User: The target is a ketosteroid isomerase homolog from Actinomycetes: MTPQQAADRLLAAFAAHDTAGYFACFAGDATFLFHTTPGLLRSRSDYEQLWYGWESDGFRVLSCTSSDQDMRVYGDTAIFTHSVRTIVFSDGAEQTLTERETIVFRHDGDQWLAVHEHLSGDPS

The starting binder is a nanobody: QVQLQESGGGLVQAGGSLRLSCATSTHLFEYYSMAWFRQAPGKEREFVAVLHPPDDSTDYANSVKNRFTISRDNAKNTVYLQMNSLKPEDTAVYYCAARGGPYPTTSESGFRNWGQGTQVTVSS

Here is the predicted structure of the unmutated complex.
């Protein structure tokens, strides 16, 4: 598997709101820094718990379009950056979001797993 | 799911003060919007106060502005409602509520995590 294939799987699972497939793309010790949450999420399990809570409140990803992709491989580490346009259902309404994202992958056996995600708002 | 447990209700004379507490079971407490609602006998449940991540911004029902203060203690996973200058009209069951979501809003709709409530009775 290539780092680009790992990024493609993660994006496809997220865009389809495939919760099991999405979280399977992350290492258990992955960390997350989202502009909509305070501080650092320190594990996949922490993010999963928030996500399940969001789902129970009606959150759904309706679409996600990635652009301006860049993949840089540094040995067993790969840094993926891209811009995303995401449509979600949250709080009884659709919301359109434009964001920039960095995902760091680590080579793990025959696969690449995400170990960090940084999501920021687009200043446009 | 977030479990919520209210405490601090009771009987108080008009003009008095009371502090309600709501303890949560999650270490992810700081990532949730926390709110208080109340329901008087024979009336629909109404919004009282809300506190939103990541900056802990607040909003209040007009009937309680400048008398009630919502706050939280992330170390104790607890949200508070300080109620001052209490009136007989404040008599109600007070409910703690929590809402997750990656994109905060000002809407009360979608609160799906509720405590069992605590009775506040203000005697004239």
């Amino acid at each position: 598997m290539t780092p680009q294939q790992a990024a493609d799987r993660l994006l496809a699972a997220f865009a389809a709101h495939d919760t099991a497939g999405y979280f399977a793309c992350f290492a258990g010790d992955a960390t997350f820094l989202f502009h909509t949450t305070p501080g650092l999420l320190r594990s996949r399990s922490d993010y999963e718990q928030l996500w399940y809570g969001w789902e129970s409140d009606g959150f759904r990803v309706l679409s996600c379009t990635s652009s301006d992709q860049d993949m840089r491989v540094y040995g067993d580490t790969a840094i993926f950056t891209h811009s995303v346009r995401t449509i979600v259902f949250s709080d009884g309404a659709e919301q359109t979001l434009t964001e920039r994202e960095t995902i760091v992958f680590r080579h793990d056996g025959d696969q690449w797993l995400a170990v960090h995600e940084h999501l920021s708002g687009d200043p446009s | 799911q977030v479990q919520l447990q209210e405490s601090g209700g009771g009987l108080v004379q008009a003009g008095g003060s009371l502090r309600l507490s709501c303890a949560t079971s999650t270490h992810l407490f700081e990532y949730y919007s926390m709110a208080w609602f109340r329901q008087a006998p024979g009336k629909e449940r109404e919004f009282v106060a809300v506190l939103h991540p990541p900056d802990d911004s607040t909003d209040y029902a007009n009937s309680v502005k400048n008398r009630f203060t919502i706050s939280r203690d992330n170390a104790k996973n607890t949200v508070y409602l300080q109620m001052n200058s209490l009136k007989p009209e404040d008599t109600a069951v007070y409910y703690c509520a929590a809402r997750g979501g990656p994109y905060p809003t000002t809407s009360e709709s979608g609160f799906r995590n509720w405590g069992q409530g605590t009775q506040v009775t203000v005697s004239s």

How does it sit on the target?

Model: The model finds no reliable placement for it, so its contacts are unknown. All structures and binding outcomes here are computed predictions, not measurements. Residues are numbered sequentially along each chain, not by an antibody scheme.

User: What do L28Y and Y32A do in the binder's CDR1?

Model: Together they are predicted to diminish binding. One adds an aromatic ring and the other removes one, but neither design has a dependable pose to explain the result. The start remains the incumbent, the best design so far.

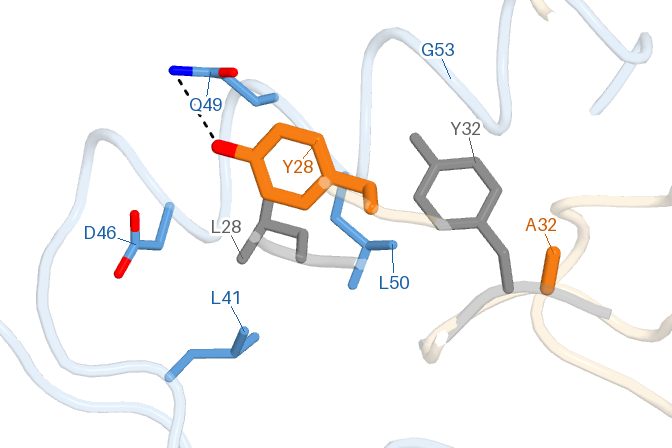
L28Y and Y32A near target Leu41, Gln49 and Leu50, with old side chains gray, new ones orange and target residues blue. Only one of the repeated predictions is pictured each time, with dashes for its possible hydrogen bonds; the discussion ignores those that don't recur across predictions.

User: And R99L with P102R, in CDR3?

Model: The predicted effect is negative, so both are dropped. The pair moves a positive charge along the loop and removes a rigid proline. With the placement still uncertain, contacts offer no explanation.

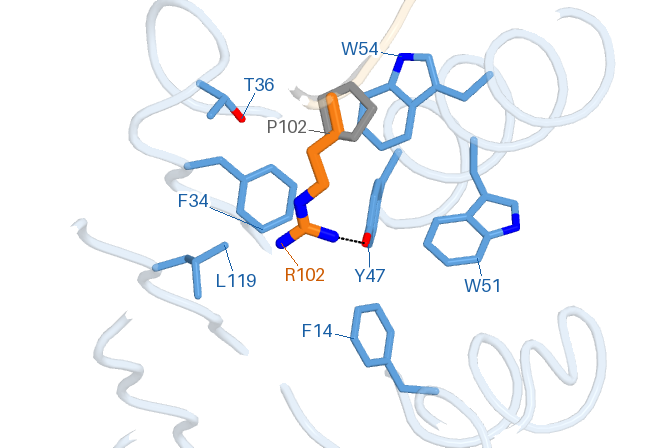
P102R with target Phe34, Trp51 and Trp54.

User: What about E30N in CDR1 with S107D in CDR3?

Model: Predicted binding is essentially unchanged. One loop loses a carboxylate and the other gains one, without settling the nanobody on the target. The incumbent stays.

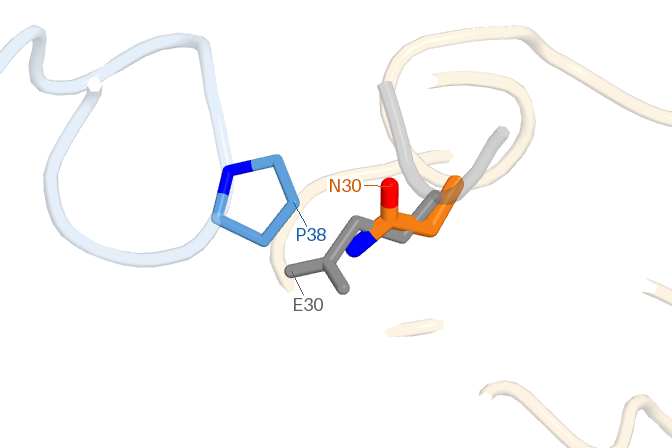
E30N with target Pro38.

User: How do Y103D and G110N fare in CDR3?

Model: This mutant is expected to be a weaker binder and is set aside. An aromatic ring becomes a small acid and a flexible glycine gains a side chain, but there are no trustworthy contacts to interpret.

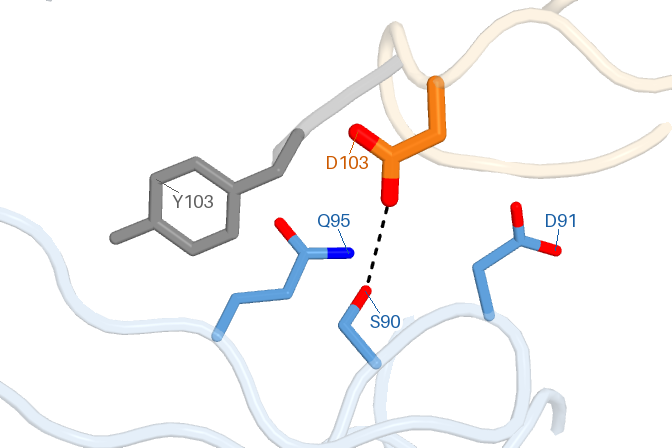
Y103D with target Ser90, Asp91 and Gln95, the old binder laid onto the new pose.

User: What happens with H27L and E30M in CDR1?

Model: The modelled interaction stays about level, so neither is kept. Contacts can now be read, however: binder Met30 rests against target Pro38, a reasonable nonpolar pairing, while binder Leu27 finds no lasting partner.

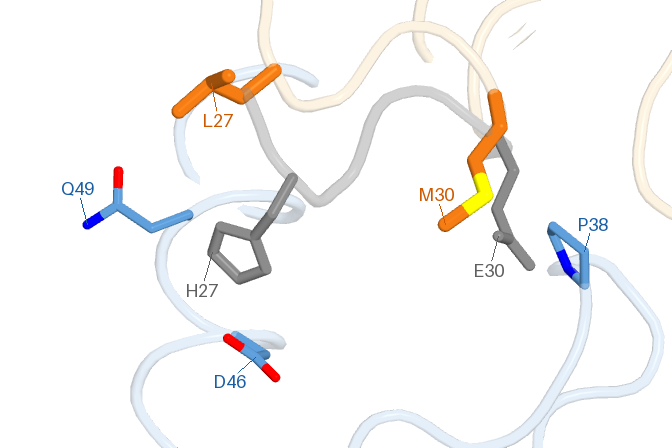
E30M and H27L with target Pro38, Asp46 and Gln49.

User: And G100L with T106K, in CDR3?

Model: The pair is predicted to boost binding, and this mutant becomes the incumbent. Where the start has no clear pose, binder Leu100 now lies against Leu50, Gly53 and Trp54 on a target helix, and its backbone hydrogen-bonds to target Asp57. Binder Lys106 makes no consistent contact. Leucine plausibly covers a nonpolar patch and restrains the loop more than glycine does, but neither mutation is tested alone.

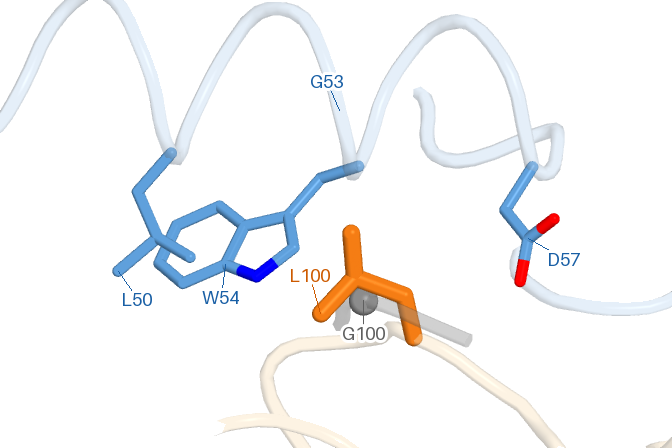
G100L with target Leu50, Gly53, Trp54 and Asp57.

User: What does P102G do on that background?

Model: The modelled interaction gets much weaker, so the proline stays. In the incumbent, binder Pro102 nestles against target Trp54 and Phe59; with glycine, the nanobody has no dependable placement. Proline offers a compact nonpolar ring to these aromatics and also restricts the backbone. Glycine does neither, which probably accounts for the loss.

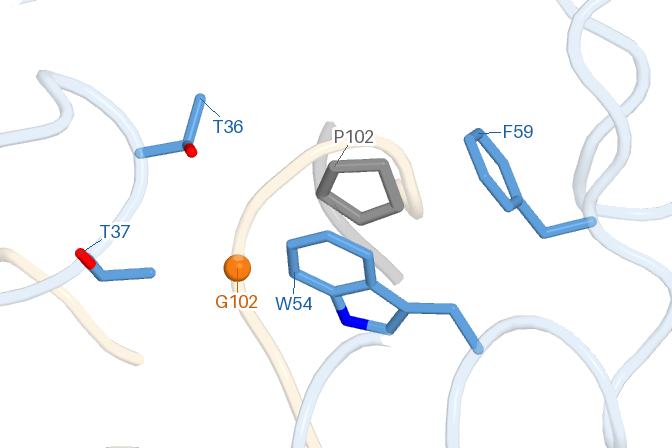
P102G with target Thr36, Thr37, Trp54 and Phe59.

User: How about S57R in CDR2 with R112K in CDR3?

Model: The predicted effect is neutral, and the incumbent holds. Binder position 57 has no stable contact as serine or arginine. Binder Arg112 leans on target Asp57 and hydrogen-bonds to the backbone of target Ser56, whereas lysine keeps only the Asp57 contact. That hydrogen bond may be dispensable while a positive side chain stays beside the acid.

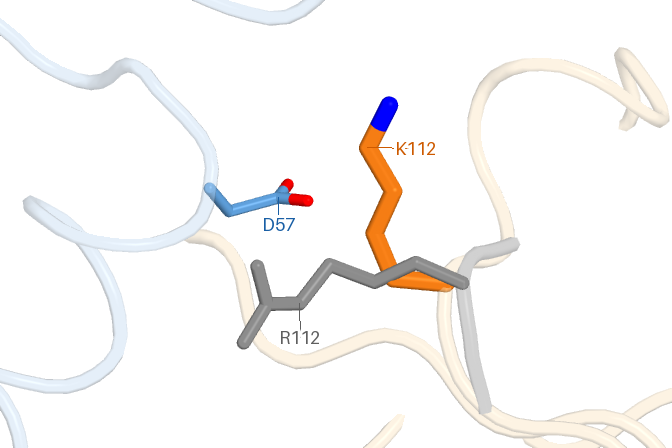
R112K with target Asp57, the old binder laid onto the new pose.

User: What comes of P54T in CDR2 with R99Y in CDR3?

Model: The mutant is expected to bind about as well as the incumbent and is not carried forward. Binder Pro54 sits against the target loop at Thr36, Thr37 and Pro38. Threonine touches only Thr36 but adds a hydrogen bond to its backbone. Binder Tyr99 keeps arginine's hydrogen bond to target Ser90 and gives up the salt bridge to target Asp91, while binder Glu30 leaves target Pro38. The gains and losses may offset each other.

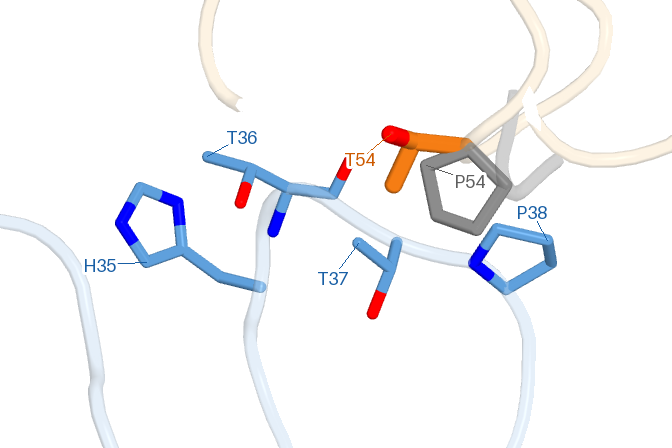
P54T with target His35, Thr36, Thr37 and Pro38.

User: And P102M with R112Y?

Model: These are predicted to diminish binding and are discarded. Binder Met102 still meets target Trp54 and Phe59, but Tyr112 only grazes target Ser56, losing arginine's hydrogen bond there and its contact with Asp57.

The rest of the interface shifts too. Binder His27 switches its hydrogen bond from target Gln49 to Asp46, which binder Leu28 also reaches, and binder Tyr31 bonds to the backbone of target Pro38. Binder Arg99 loses its salt bridge, and binder Tyr103 leaves target Val88. Either a looser loop or the missing positive charge could be responsible.

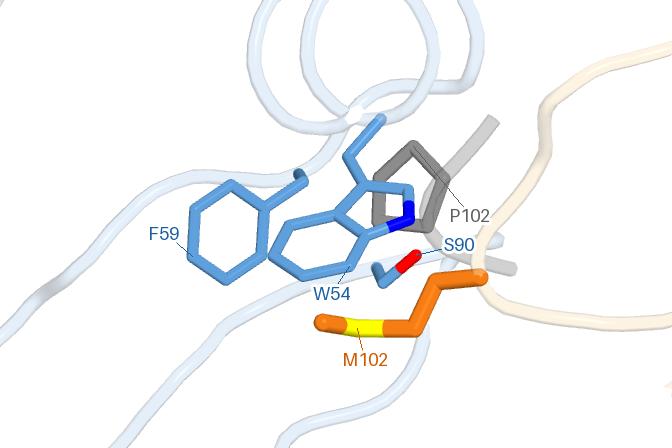
P102M with target Trp54, Phe59 and Ser90, the old binder laid onto the new pose.

User: What does L100K do by itself?

Model: The modelled interaction gets stronger, making this the incumbent. Binder Lys100 gives up leucine's packing against target Leu50 and Trp54 but keeps the Gly53 contact and the backbone hydrogen bond to Asp57. It also lies along Asp57, hydrogen-bonds to target Ser56, and bonds through its backbone to Trp54. Elsewhere, binder Tyr103 gains target Phe59, and binder Arg99 loses its salt bridge to target Asp91.

Lysine probably suits this polar, acidic end of the helix because it combines a hydrocarbon stem for packing with a positive tip.

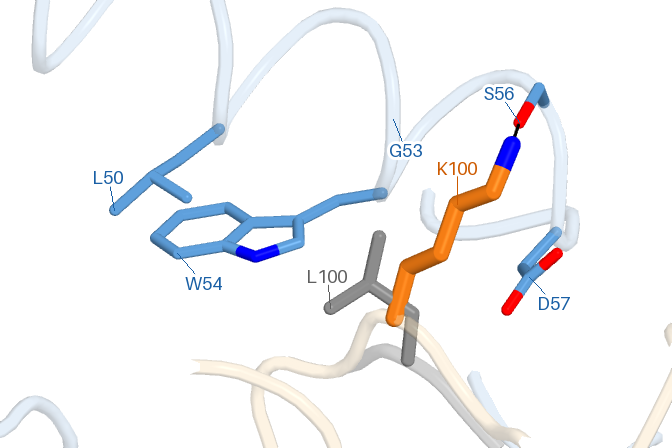
L100K with target Gly53, Trp54, Ser56 and Asp57.

User: How does P54Y with S107R turn out?

Model: The predicted effect is strongly negative, so neither is adopted. In the incumbent, binder Pro54 fits against target Thr36 through Pro38, and binder Ser107 just brushes target Asp91. The mutant cannot be placed reliably. Tyrosine may be too bulky for that loop, although the arginine could also contribute.

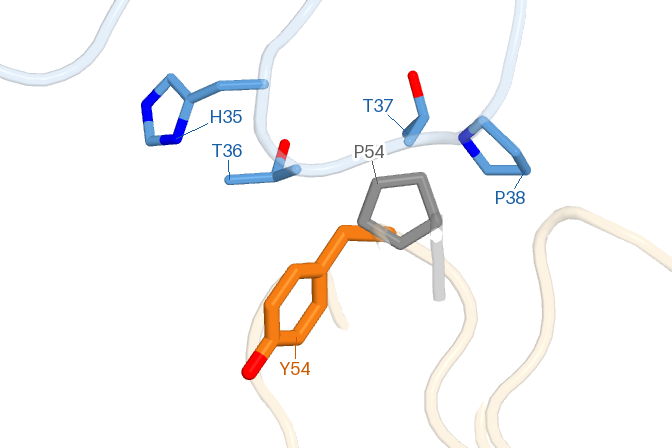
P54Y with target His35, Thr36, Thr37 and Pro38.

User: What about R99K with P104S, in CDR3?

Model: This mutant is expected to be a stronger binder and takes over as the incumbent. Binder Lys99 trades arginine's hydrogen bond to target Ser90 for packing and a salt bridge with target Asp91. Binder Ser104 lightly touches that same acid, where proline has no persistent contact.

Their neighbors adjust. The backbone of binder Pro102 now hydrogen-bonds to target Ser90. Binder Tyr103 leaves target Phe59 and Val88, hydrogen-bonding instead to target Glu99 and, through its backbone, to target Gln95. The loop may be settling more favorably against the target's strands, but the credit cannot be divided between the mutations.

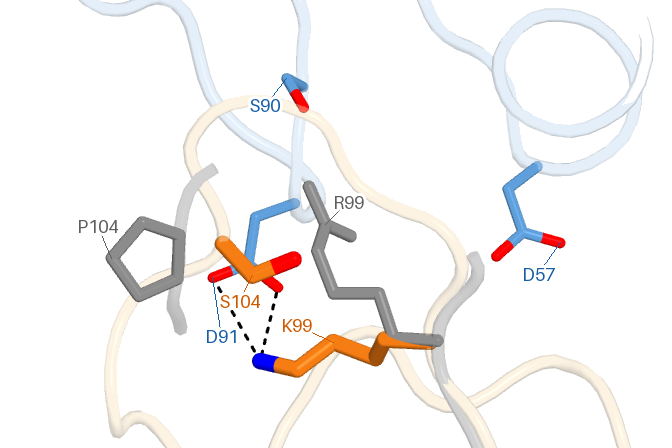
R99K and P104S with target Asp57, Ser90 and Asp91.

User: And L28S with P102R?

Model: They are predicted to diminish binding sharply, and the incumbent stands. Beforehand, binder Leu28 touches target Gln49, and binder Pro102 lies against target Trp54 and Phe59 while bonding to Ser90. Afterward no credible pose remains. A long, charged arginine seems a poor replacement at that aromatic patch, consistent with the other mutants lacking this proline, though losing the leucine may matter too.

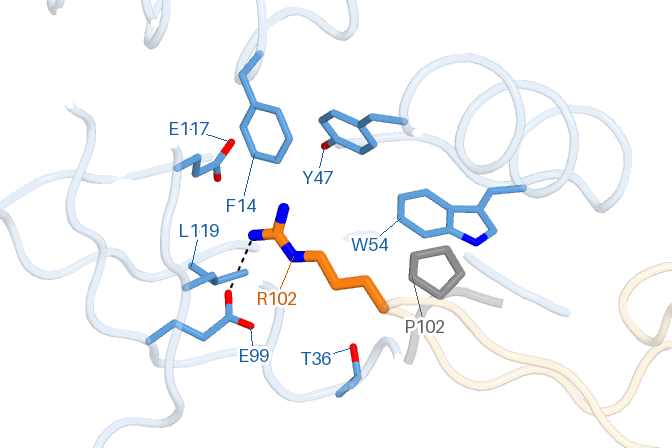
P102R with target Trp54, Glu99 and Leu119.

User: What happens with P54L in CDR2 and N113K in CDR3?

Model: The modelled interaction gets far weaker, and both are rejected. The incumbent has binder Pro54 against target Thr36 through Pro38 and binder Asn113 hydrogen-bonded to target Asp57; the mutant's placement is unresolved. Leucine, like tyrosine, may crowd a spot that accepts the smaller threonine, but its effect cannot be separated from that of N113K.

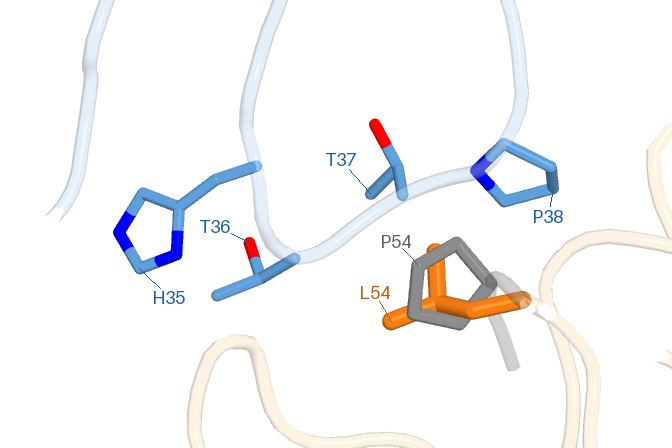
P54L with target His35, Thr36, Thr37 and Pro38.

User: Which design is best overall?

Model: The best carries R99K, G100K (by way of leucine), P104S and T106K: QVQLQESGGGLVQAGGSLRLSCATSTHLFEYYSMAWFRQAPGKEREFVAVLHPPDDSTDYANSVKNRFTISRDNAKNTVYLQMNSLKPEDTAVYYCAAKKGPYSTKSESGFRNWGQGTQVTVSS

It is expected to be a much stronger binder than the start, and its interface is modelled with confidence.

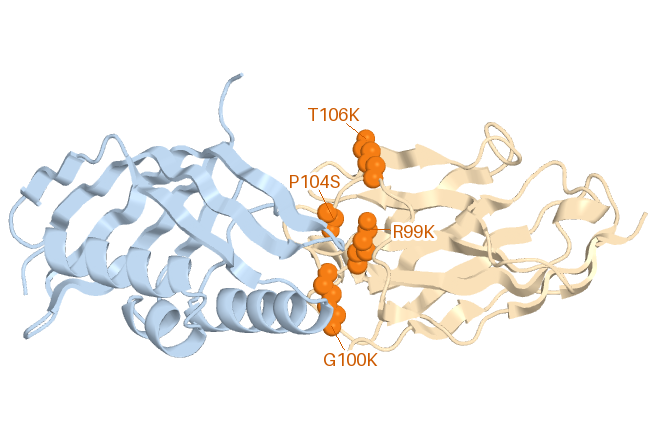
The whole final complex, with the target pale blue, the binder pale orange and side chains that differ from the start as orange spheres.

User: What does this target want from a binder?

Model: The predictions favor a CDR3 that meets target Asp57 and Asp91 with positive or hydrogen-bonding side chains. Binder Lys100, Arg112 and Asn113 gather at Asp57, while binder Lys99 and Thr105 engage Asp91. Single mutations give the clearest support to lysine over leucine at binder position 100, and to proline over glycine at 102, against target Trp54 and Phe59. Binder Tyr103 adds an aromatic ring against target Thr36 and Leu97 and a hydrogen bond to target Glu99.

In CDR2, the predictions appear to favor a compact residue at position 54, such as proline or threonine. CDR1 completes the modelled interface, with binder Leu28 on target Gln49, Glu30 on target Pro38, and Tyr31 across target Thr37, Pro38, Leu41 and Leu50, though no mutant isolates these preferences.

Above all, the predictions argue against replacing binder Pro102. More tentatively, since the evidence comes from paired mutations, they disfavor bulky residues at binder position 54, tyrosine at 112 and lysine at 113.